# Changing a minibinder against a GGDEF domain-containing protein

The target is a GGDEF domain-containing protein from a candidate division Zixibacteria bacterium.

Target sequence: MNNVSVRLGTDSSFFERVGLELKRAERYRLFVSLIVLDLSFVRSVNRDQSPQLLGDLLQVVRENIRVIDNVSALADHRVALLLPETSRQGAEIAARRLSELIRSSLTQQTSGRIDDTIPLEMVSYPDAAGAKTVTDFLQELSEQSRN

Starting binder sequence: DDDDDDDYRERFERMEARVARRYRRLRREVRESGGDEEVLDELERLSAASFFLRALLRRLFRQ

In silico complex, binder last:
């Protein structure tokens, strides 16, 4: 029984899951979020061990997310997380928790203190940006009708 | 590898294109005939999906 311990992401497996989860979210009116963490600072902590440190961090993350969540390494020491059934607000909470987990794990592994904010970006479905586009369209129609 | 990334990139690009076409068609329908709550909700979902796919393409497949 080693299913849970090692799914160091292959890009193809992760990308397939992203496609499936977005389709599922559209079909069933669910939330889904994507978080991209920039862990490039790991190179400055220890350049020679940075691939091993990244692998260790991925494993820590994998052990601390739900079974439906997915994590994968990307190029340039970035890490992508797919969070099904997770709104933008939920993704913000998860990002804060995972960032602290990563900093804590690195502090233990390297004896160096990591207290910088980990750069991240997130995208959520649905999100206020998409809703604003439609709101602007409807407002345009309403303004034309008044004139 | 690189070929596999290009395949998935193209898949998401096609998905985004289909979503964008559906959005534009429905928006035109709303402009011509108005829309009820269900139609406007569909517009919001399509807009959100397009936004998500475009951001996904930028974040996962670097340009």
């Amino acid at each position: 029984m080693n299913n849970v311990s090692v799914r160091l992401g292959t890009d193809s497996s992760f990308f397939e899951r992203v496609g499936l989860e977005l389709k599922r979210a559209e079909r069933y009116r669910l939330f889904v979020s994507l978080i991209v963490l920039d862990l490039s600072f790991v190179r400055s902590v220890n350049r020679d061990q940075s691939p091993q440190l990244l692998g260790d961090l991925l494993q820590v993350v994998r052990e601390n997310i739900r079974v439906i969540d997915n994590v994968s390494a990307l190029a340039d020491h970035r890490v992508a997380l797919l969070l099904p059934e997770t709104s933008r607000q939920g993704a913000e909470i998860a990002a804060r928790r995972l960032s602290e987990l990563i900093r804590s794990s690195l502090t233990q592994q390297t004896s160096g203190r990591i207290d910088d904010t980990i750069p991240l970006e997130m995208v959520s479905y649905p999100d206020a940006a998409g809703a604003k586009t439609v709101t602007d369209f409807l407002q345009e129609l309403s303004e034309q009708s008044r004139n | 590898d690189d070929d596999d990334d290009d395949d998935y990139r193209e898949r998401f690009e096609r998905m985004e294109a289909r979503v964008a076409r559906r959005y534009r068609r429905l928006r035109r329908e709303v402009r011509e005939s108005g829309g009820d709550e269900e139609v406007l909700d569909e517009l919001e979902r399509l807009s959100a999906a397009s936004f998500f796919l475009r951001a996904l393409l930028r974040r996962l497949f670097r340009q």

Every structure and change in binding described here is computed, and none is measured.

## p.Phe52Leu

What happens when Phe52, in the binder's second helix, becomes leucine?

Prediction: The modelled interaction gets much weaker, and the starting design remains the baseline. Phe52 rests against the target's Leu22, Leu34, Val123, Ser124 and Tyr125, whereas the mutant cannot be placed reliably. Leucine is also hydrophobic, but probably too small to fill this site.

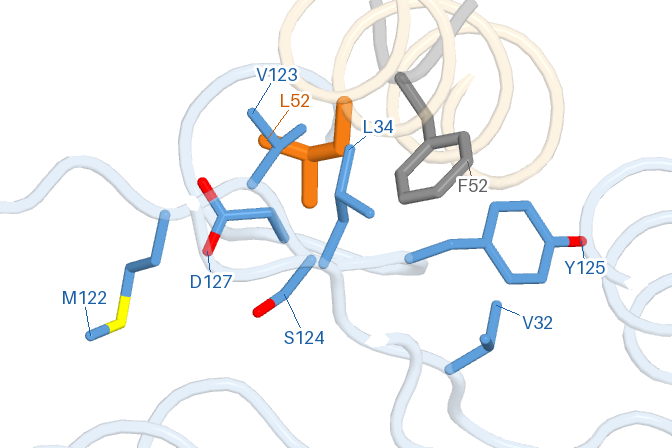
The p.Phe52Leu mutant is overlaid on the baseline pose near target Leu34, Val123 and Tyr125, with the old side chain gray, the new one orange and target residues blue. These views use one predicted model apiece and draw its polar contacts as dashes; the text follows the consensus of the predictions, so the two can differ.

## p.Leu53Ala

How does the binder fare with alanine in place of the neighboring Leu53?

Prediction: The change is predicted to impair binding severely and is dropped. Leu53 contacts target Leu22; with alanine, the binder's position becomes uncertain. A methyl group likely cannot maintain this hydrophobic contact.

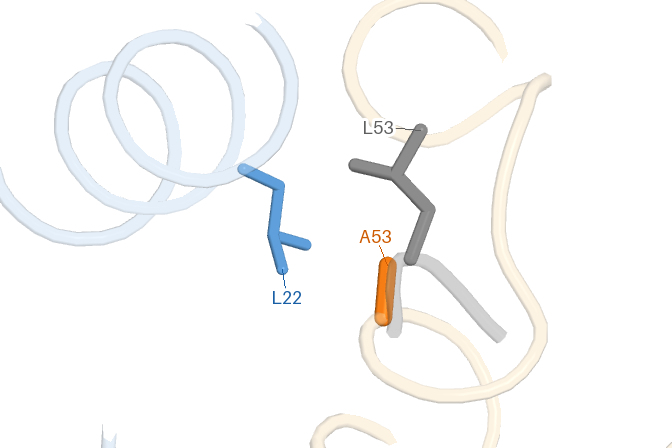
The p.Leu53Ala change is shown beside target Leu22.

## p.Leu56Lys

One helical turn further along, what does replacing Leu56 with lysine do?

Prediction: The modelled interface deteriorates sharply, so leucine stays. Leu56 lies against target Leu34, and the mutant has no dependable binding arrangement. Bringing a charge into these oily surroundings probably costs too much of its contact with water.

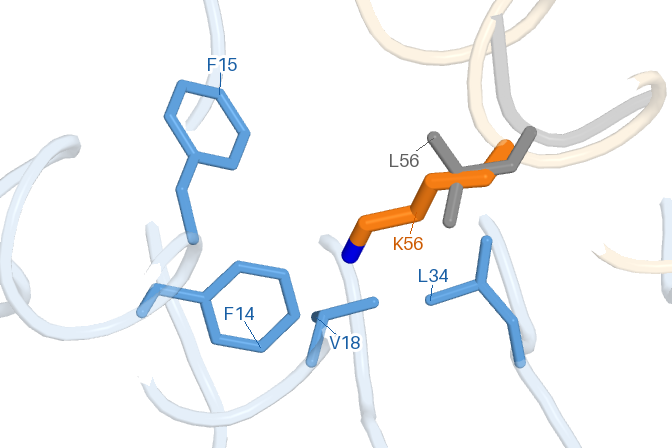
The p.Leu56Lys mutant is overlaid on the baseline pose near target Phe15, Val18 and Leu34.

## p.Arg31Trp

In the binder's first helix, what follows from exchanging Arg31 for tryptophan?

Prediction: The modelled interaction is about as strong as before, and the baseline stands. Arginine touches target Phe137 and Leu141. Tryptophan keeps both and reaches Glu140 and Gln144, while binder Ala49 loses contact with target Tyr125. Covering more surface here brings no net predicted gain.

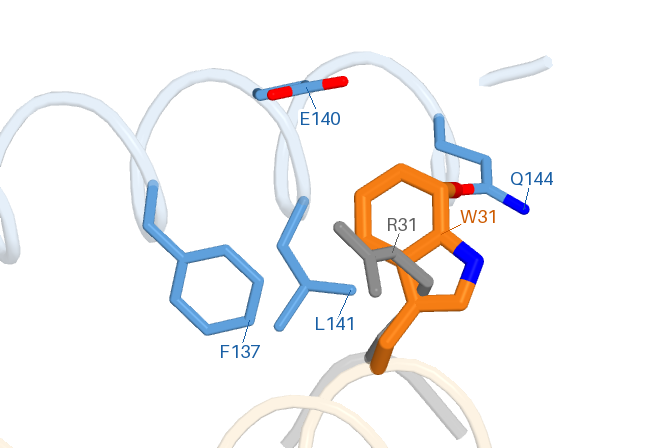
The p.Arg31Trp change is shown with target Phe137, Glu140, Leu141 and Gln144.

## p.Phe61Gly

Near the end of the second helix, what if Phe61 becomes glycine?

Prediction: The modelled interaction gets weaker, and the change is set aside. The ring's contact with target Phe15 disappears. Binder Phe52 and Leu60 also lose target Leu34 and Leu74, respectively, although binder Phe51 gains target Asp127. Removing the ring and making the helix more flexible may loosen the surrounding packing.

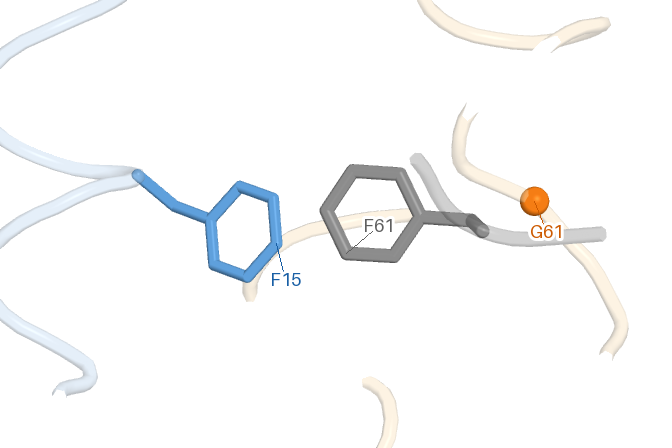
The p.Phe61Gly change is shown beside target Phe15.

## p.Ala48Arg

What is the effect of arginine in place of Ala48, midway along the second helix?

Prediction: The modelled interface deteriorates, so alanine is retained. Both side chains touch target Tyr125 and Pro126, and arginine adds contact with Gly130 and a hydrogen bond to the Asp127 backbone. However, binder Glu44 loses target Val134, and binder Phe52 loses target Leu34. The added bulk may shift the helix enough to outweigh the new bond.

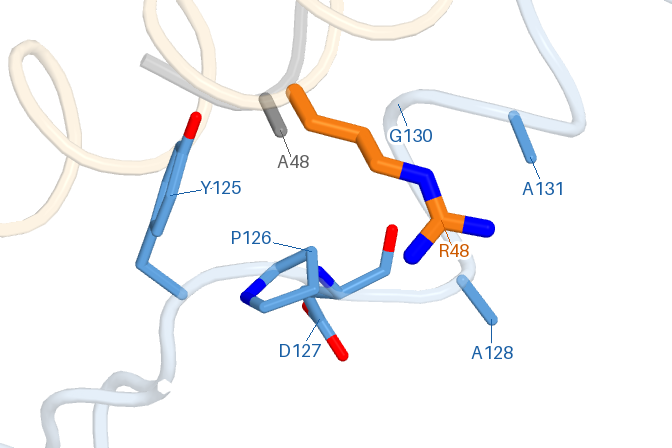
The p.Ala48Arg change is shown with target Tyr125, Pro126, Asp127 and Gly130.

## p.Phe52Arg

Back at binder position 52, how does arginine compare with phenylalanine?

Prediction: It is predicted to impair binding greatly and is not kept. The ring's packing between target Leu22, Leu34 and Val123 to Tyr125 gives way to an uncertain binding arrangement. Arginine is large, but its charge likely suits this mostly hydrophobic site poorly. Together with the leucine mutant, this suggests that both shape and chemistry matter.

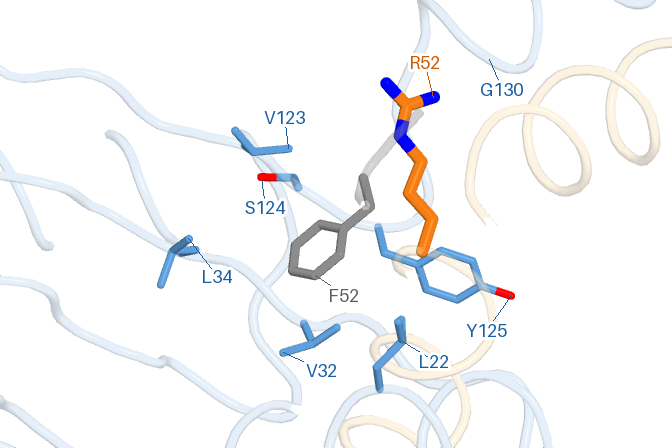
The p.Phe52Arg mutant is overlaid on the baseline pose near target Leu22, Leu34 and Tyr125.

## p.Asp5Val

What comes of replacing Asp5, early in the binder's first helix, with valine?

Prediction: The modelled interaction gets stronger, and this mutant becomes the baseline. Both residues only graze target Phe15, so the contacts do not explain the gain. Removing a charge near an aromatic surface, or from the binder's acidic opening stretch, might contribute.

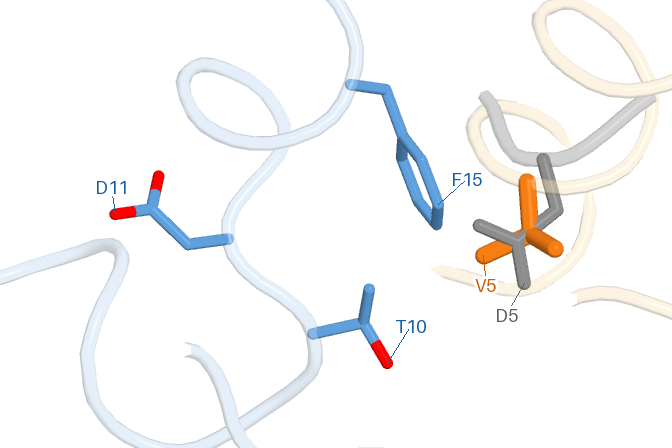
The p.Asp5Val change is shown near target Thr10, Asp11 and Phe15.

## p.Leu60Ile

With Val5 in place, what happens if Leu60 in the second helix becomes isoleucine?

Prediction: Predicted binding is essentially unchanged, and leucine stays. Isoleucine preserves the contacts with target Phe15, Leu34 and Leu74, and a backbone hydrogen bond forms with target Arg78. Meanwhile, binder Arg11 loses its salt bridge to target Glu16, and binder Phe51 loses target Val123. Either hydrophobic isomer appears to fit.

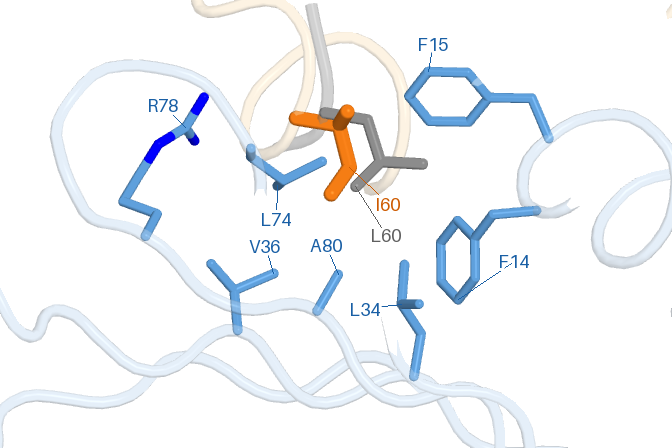
The p.Leu60Ile change is shown with target Phe15, Leu34, Leu74 and Arg78.

## p.Arg59Tyr

How does the design respond to tyrosine in place of the adjacent Arg59?

Prediction: The modelled interface improves, and Tyr59 joins Val5 in the baseline. Arginine forms a salt bridge with target Glu121. Tyrosine gives this up but lies along Glu121, Met122 and Val123, and the backbone hydrogen bond with target Arg78 persists. A flat ring against this strand is plausibly worth more than the charge pair.

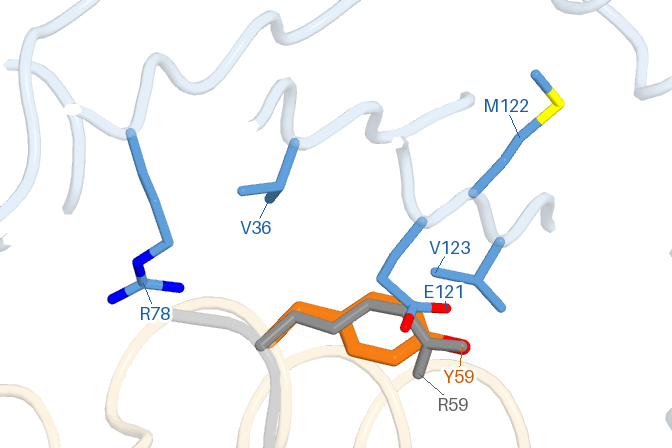
The p.Arg59Tyr change is shown with target Arg78, Glu121, Met122 and Val123.

## p.Phe12Leu

In the binder's first helix, what does changing Phe12 to leucine do?

Prediction: The change is predicted to impair binding, so the baseline keeps phenylalanine. The ring sits against target Phe15, Val18 and Gly19, which leucine only brushes. Binder Tyr8 also loses its hydrogen bond to the target's Ser12 backbone, and binder Arg11 its salt bridge to target Glu16. The larger ring seems to steady this end of the helix.

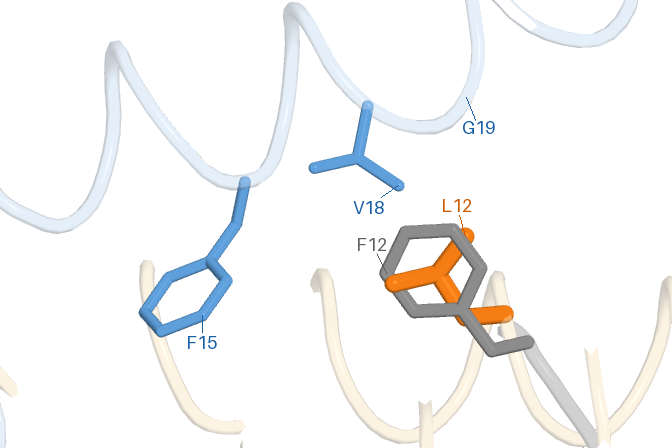
The p.Phe12Leu change is shown with target Phe15, Val18 and Gly19.

## p.Arg27Lys

Further along that helix, what if lysine replaces Arg27?

Prediction: The modelled interaction holds roughly steady, and the change is not adopted. Both residues lie against target Phe137, and binder Leu40 picks up a contact with target Leu138. Either long, positively charged side chain seems adequate.

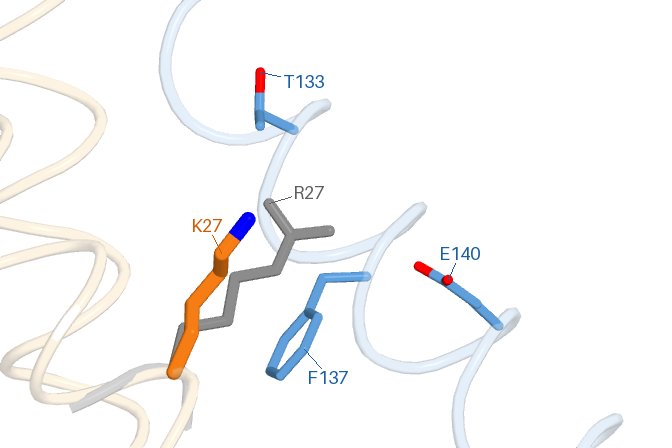
The p.Arg27Lys change is shown near target Thr133, Phe137 and Glu140.

## p.Glu44Gln

What follows when Glu44, in the binder's second helix, becomes glutamine?

Prediction: There is little difference in predicted binding, and glutamate stays. Glutamine maintains the contact with target Val134, although binder Tyr23 loses its own contact with that residue. The negative charge appears dispensable.

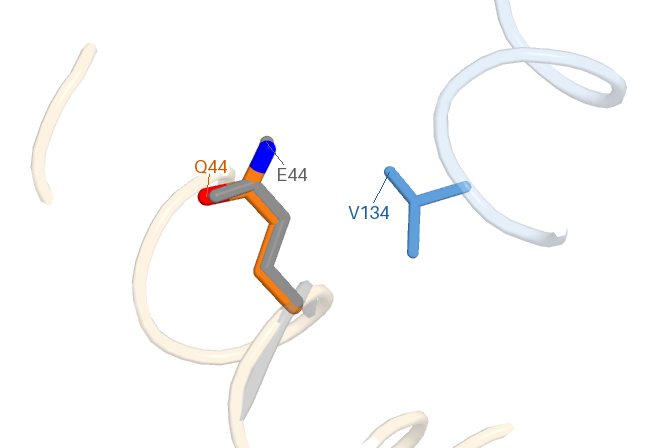
The p.Glu44Gln change is shown beside target Val134.

## p.Arg58Lys

What is the result of exchanging Arg58 for lysine, late in the second helix?

Prediction: The modelled interface stays much the same, as does the baseline. Neither side chain makes lasting contact with the target, which probably explains why this charge-preserving change matters so little.

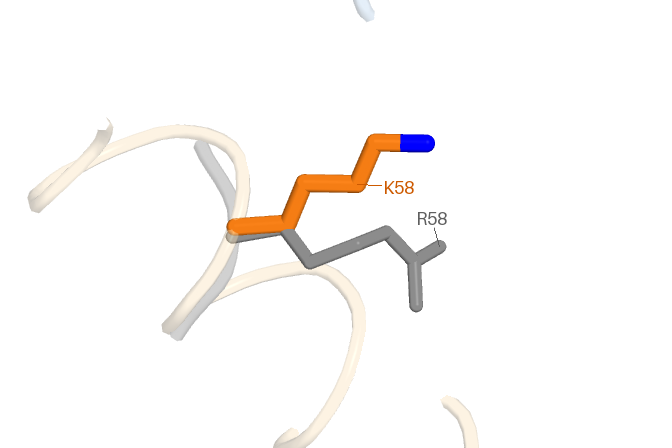
The p.Arg58Lys change is shown, with no target residue near enough to draw.

## p.Phe51His

How does histidine compare with phenylalanine at binder position 51?

Prediction: The modelled interaction is comparable, and Phe51 is retained. Phenylalanine touches target Val123, Ala129 and Gly130. Histidine keeps only Ala129 of these but hydrogen-bonds to target Asp127, while binder Tyr23 loses target Val134. The new polar bond may offset the reduced packing.

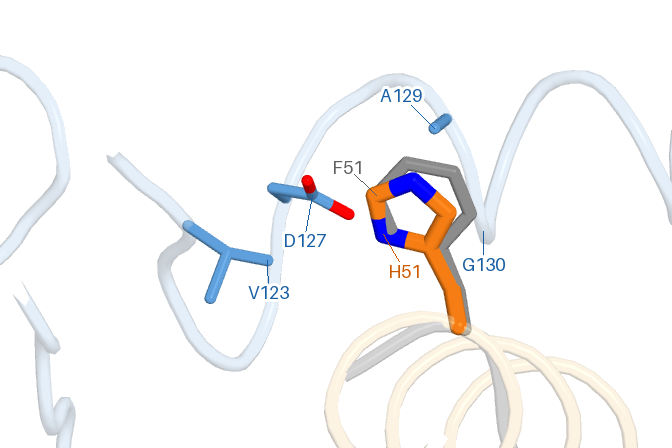
The p.Phe51His change is shown with target Val123, Asp127, Ala129 and Gly130.

## p.Phe52Pro

What happens with proline at binder position 52?

Prediction: The modelled interface deteriorates drastically, and the baseline is kept. Phenylalanine nestles among target Leu22, Leu34 and Val123 to Tyr125, but the mutant has no reliable placement. Like leucine and arginine, proline probably cannot reproduce the aromatic ring's fit. Lacking a backbone amide hydrogen, it may also distort the helix.

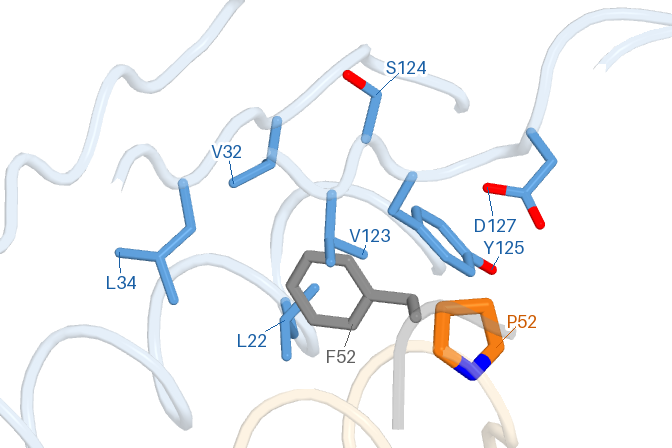
The p.Phe52Pro mutant is overlaid on the baseline pose near target Leu22, Leu34 and Tyr125.

## p.Ser47Ala

What does replacing Ser47 with alanine in the second helix do?

Prediction: The modelled interaction hardly changes in strength, and serine stays. Its hydrogen bond to the target's Gly130 backbone is lost, and alanine only skims Gly130, Thr133 and Val134. Elsewhere, binder Arg62 gains a salt bridge with target Asp76 and contact with target Arg78. The serine bond seems nonessential, though these gains could mask its loss.

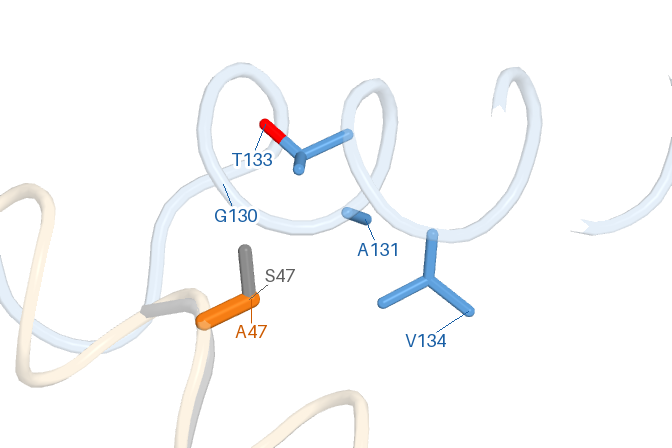
The p.Ser47Ala change is shown near target Gly130, Thr133 and Val134.

## The resulting design and the target's preferences

The best design carries p.Asp5Val and p.Arg59Tyr. It is predicted to bind much more strongly than the starting design, and its interface is modelled with confidence.

Final binder sequence: DDDDVDDYRERFERMEARVARRYRRLRREVRESGGDEEVLDELERLSAASFFLRALLRYLFRQ

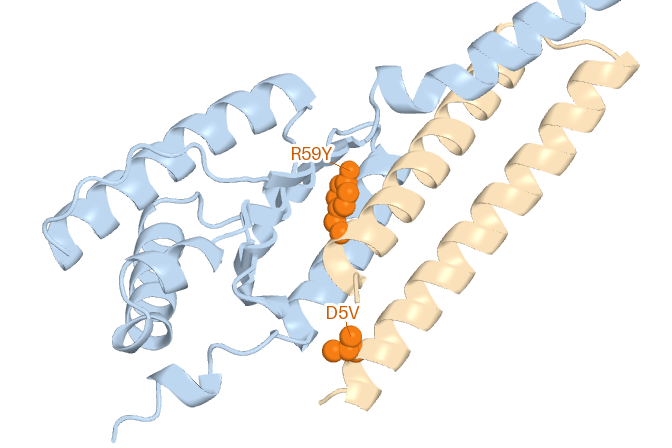
The final complex shows the target in pale blue and the binder in pale orange, with the changed side chains, Val5 and Tyr59, as orange spheres.

The predictions favor a hydrophobic core on the binder's second helix: Phe52 in the site formed by target Leu22, Leu34 and Val123 to Tyr125, Leu53 against target Leu22, and Leu56 against target Leu34. Around target Phe15, they favor aromatic rings at binder positions 12 and 61, with leucine or isoleucine at 60. They also prefer tyrosine to arginine at 59, along target Glu121 to Val123, and valine to aspartate at 5, for less certain reasons.

Binder positions 27, 31, 44, 47, 51 and 58 tolerate the replacements tried, without predicted gain. The predictions argue against shrinking the core side chains or the rings near target Phe15, putting charge at 52 or 56, introducing proline at 52, and placing bulky arginine at 48, where alanine sits against target Tyr125 and Pro126.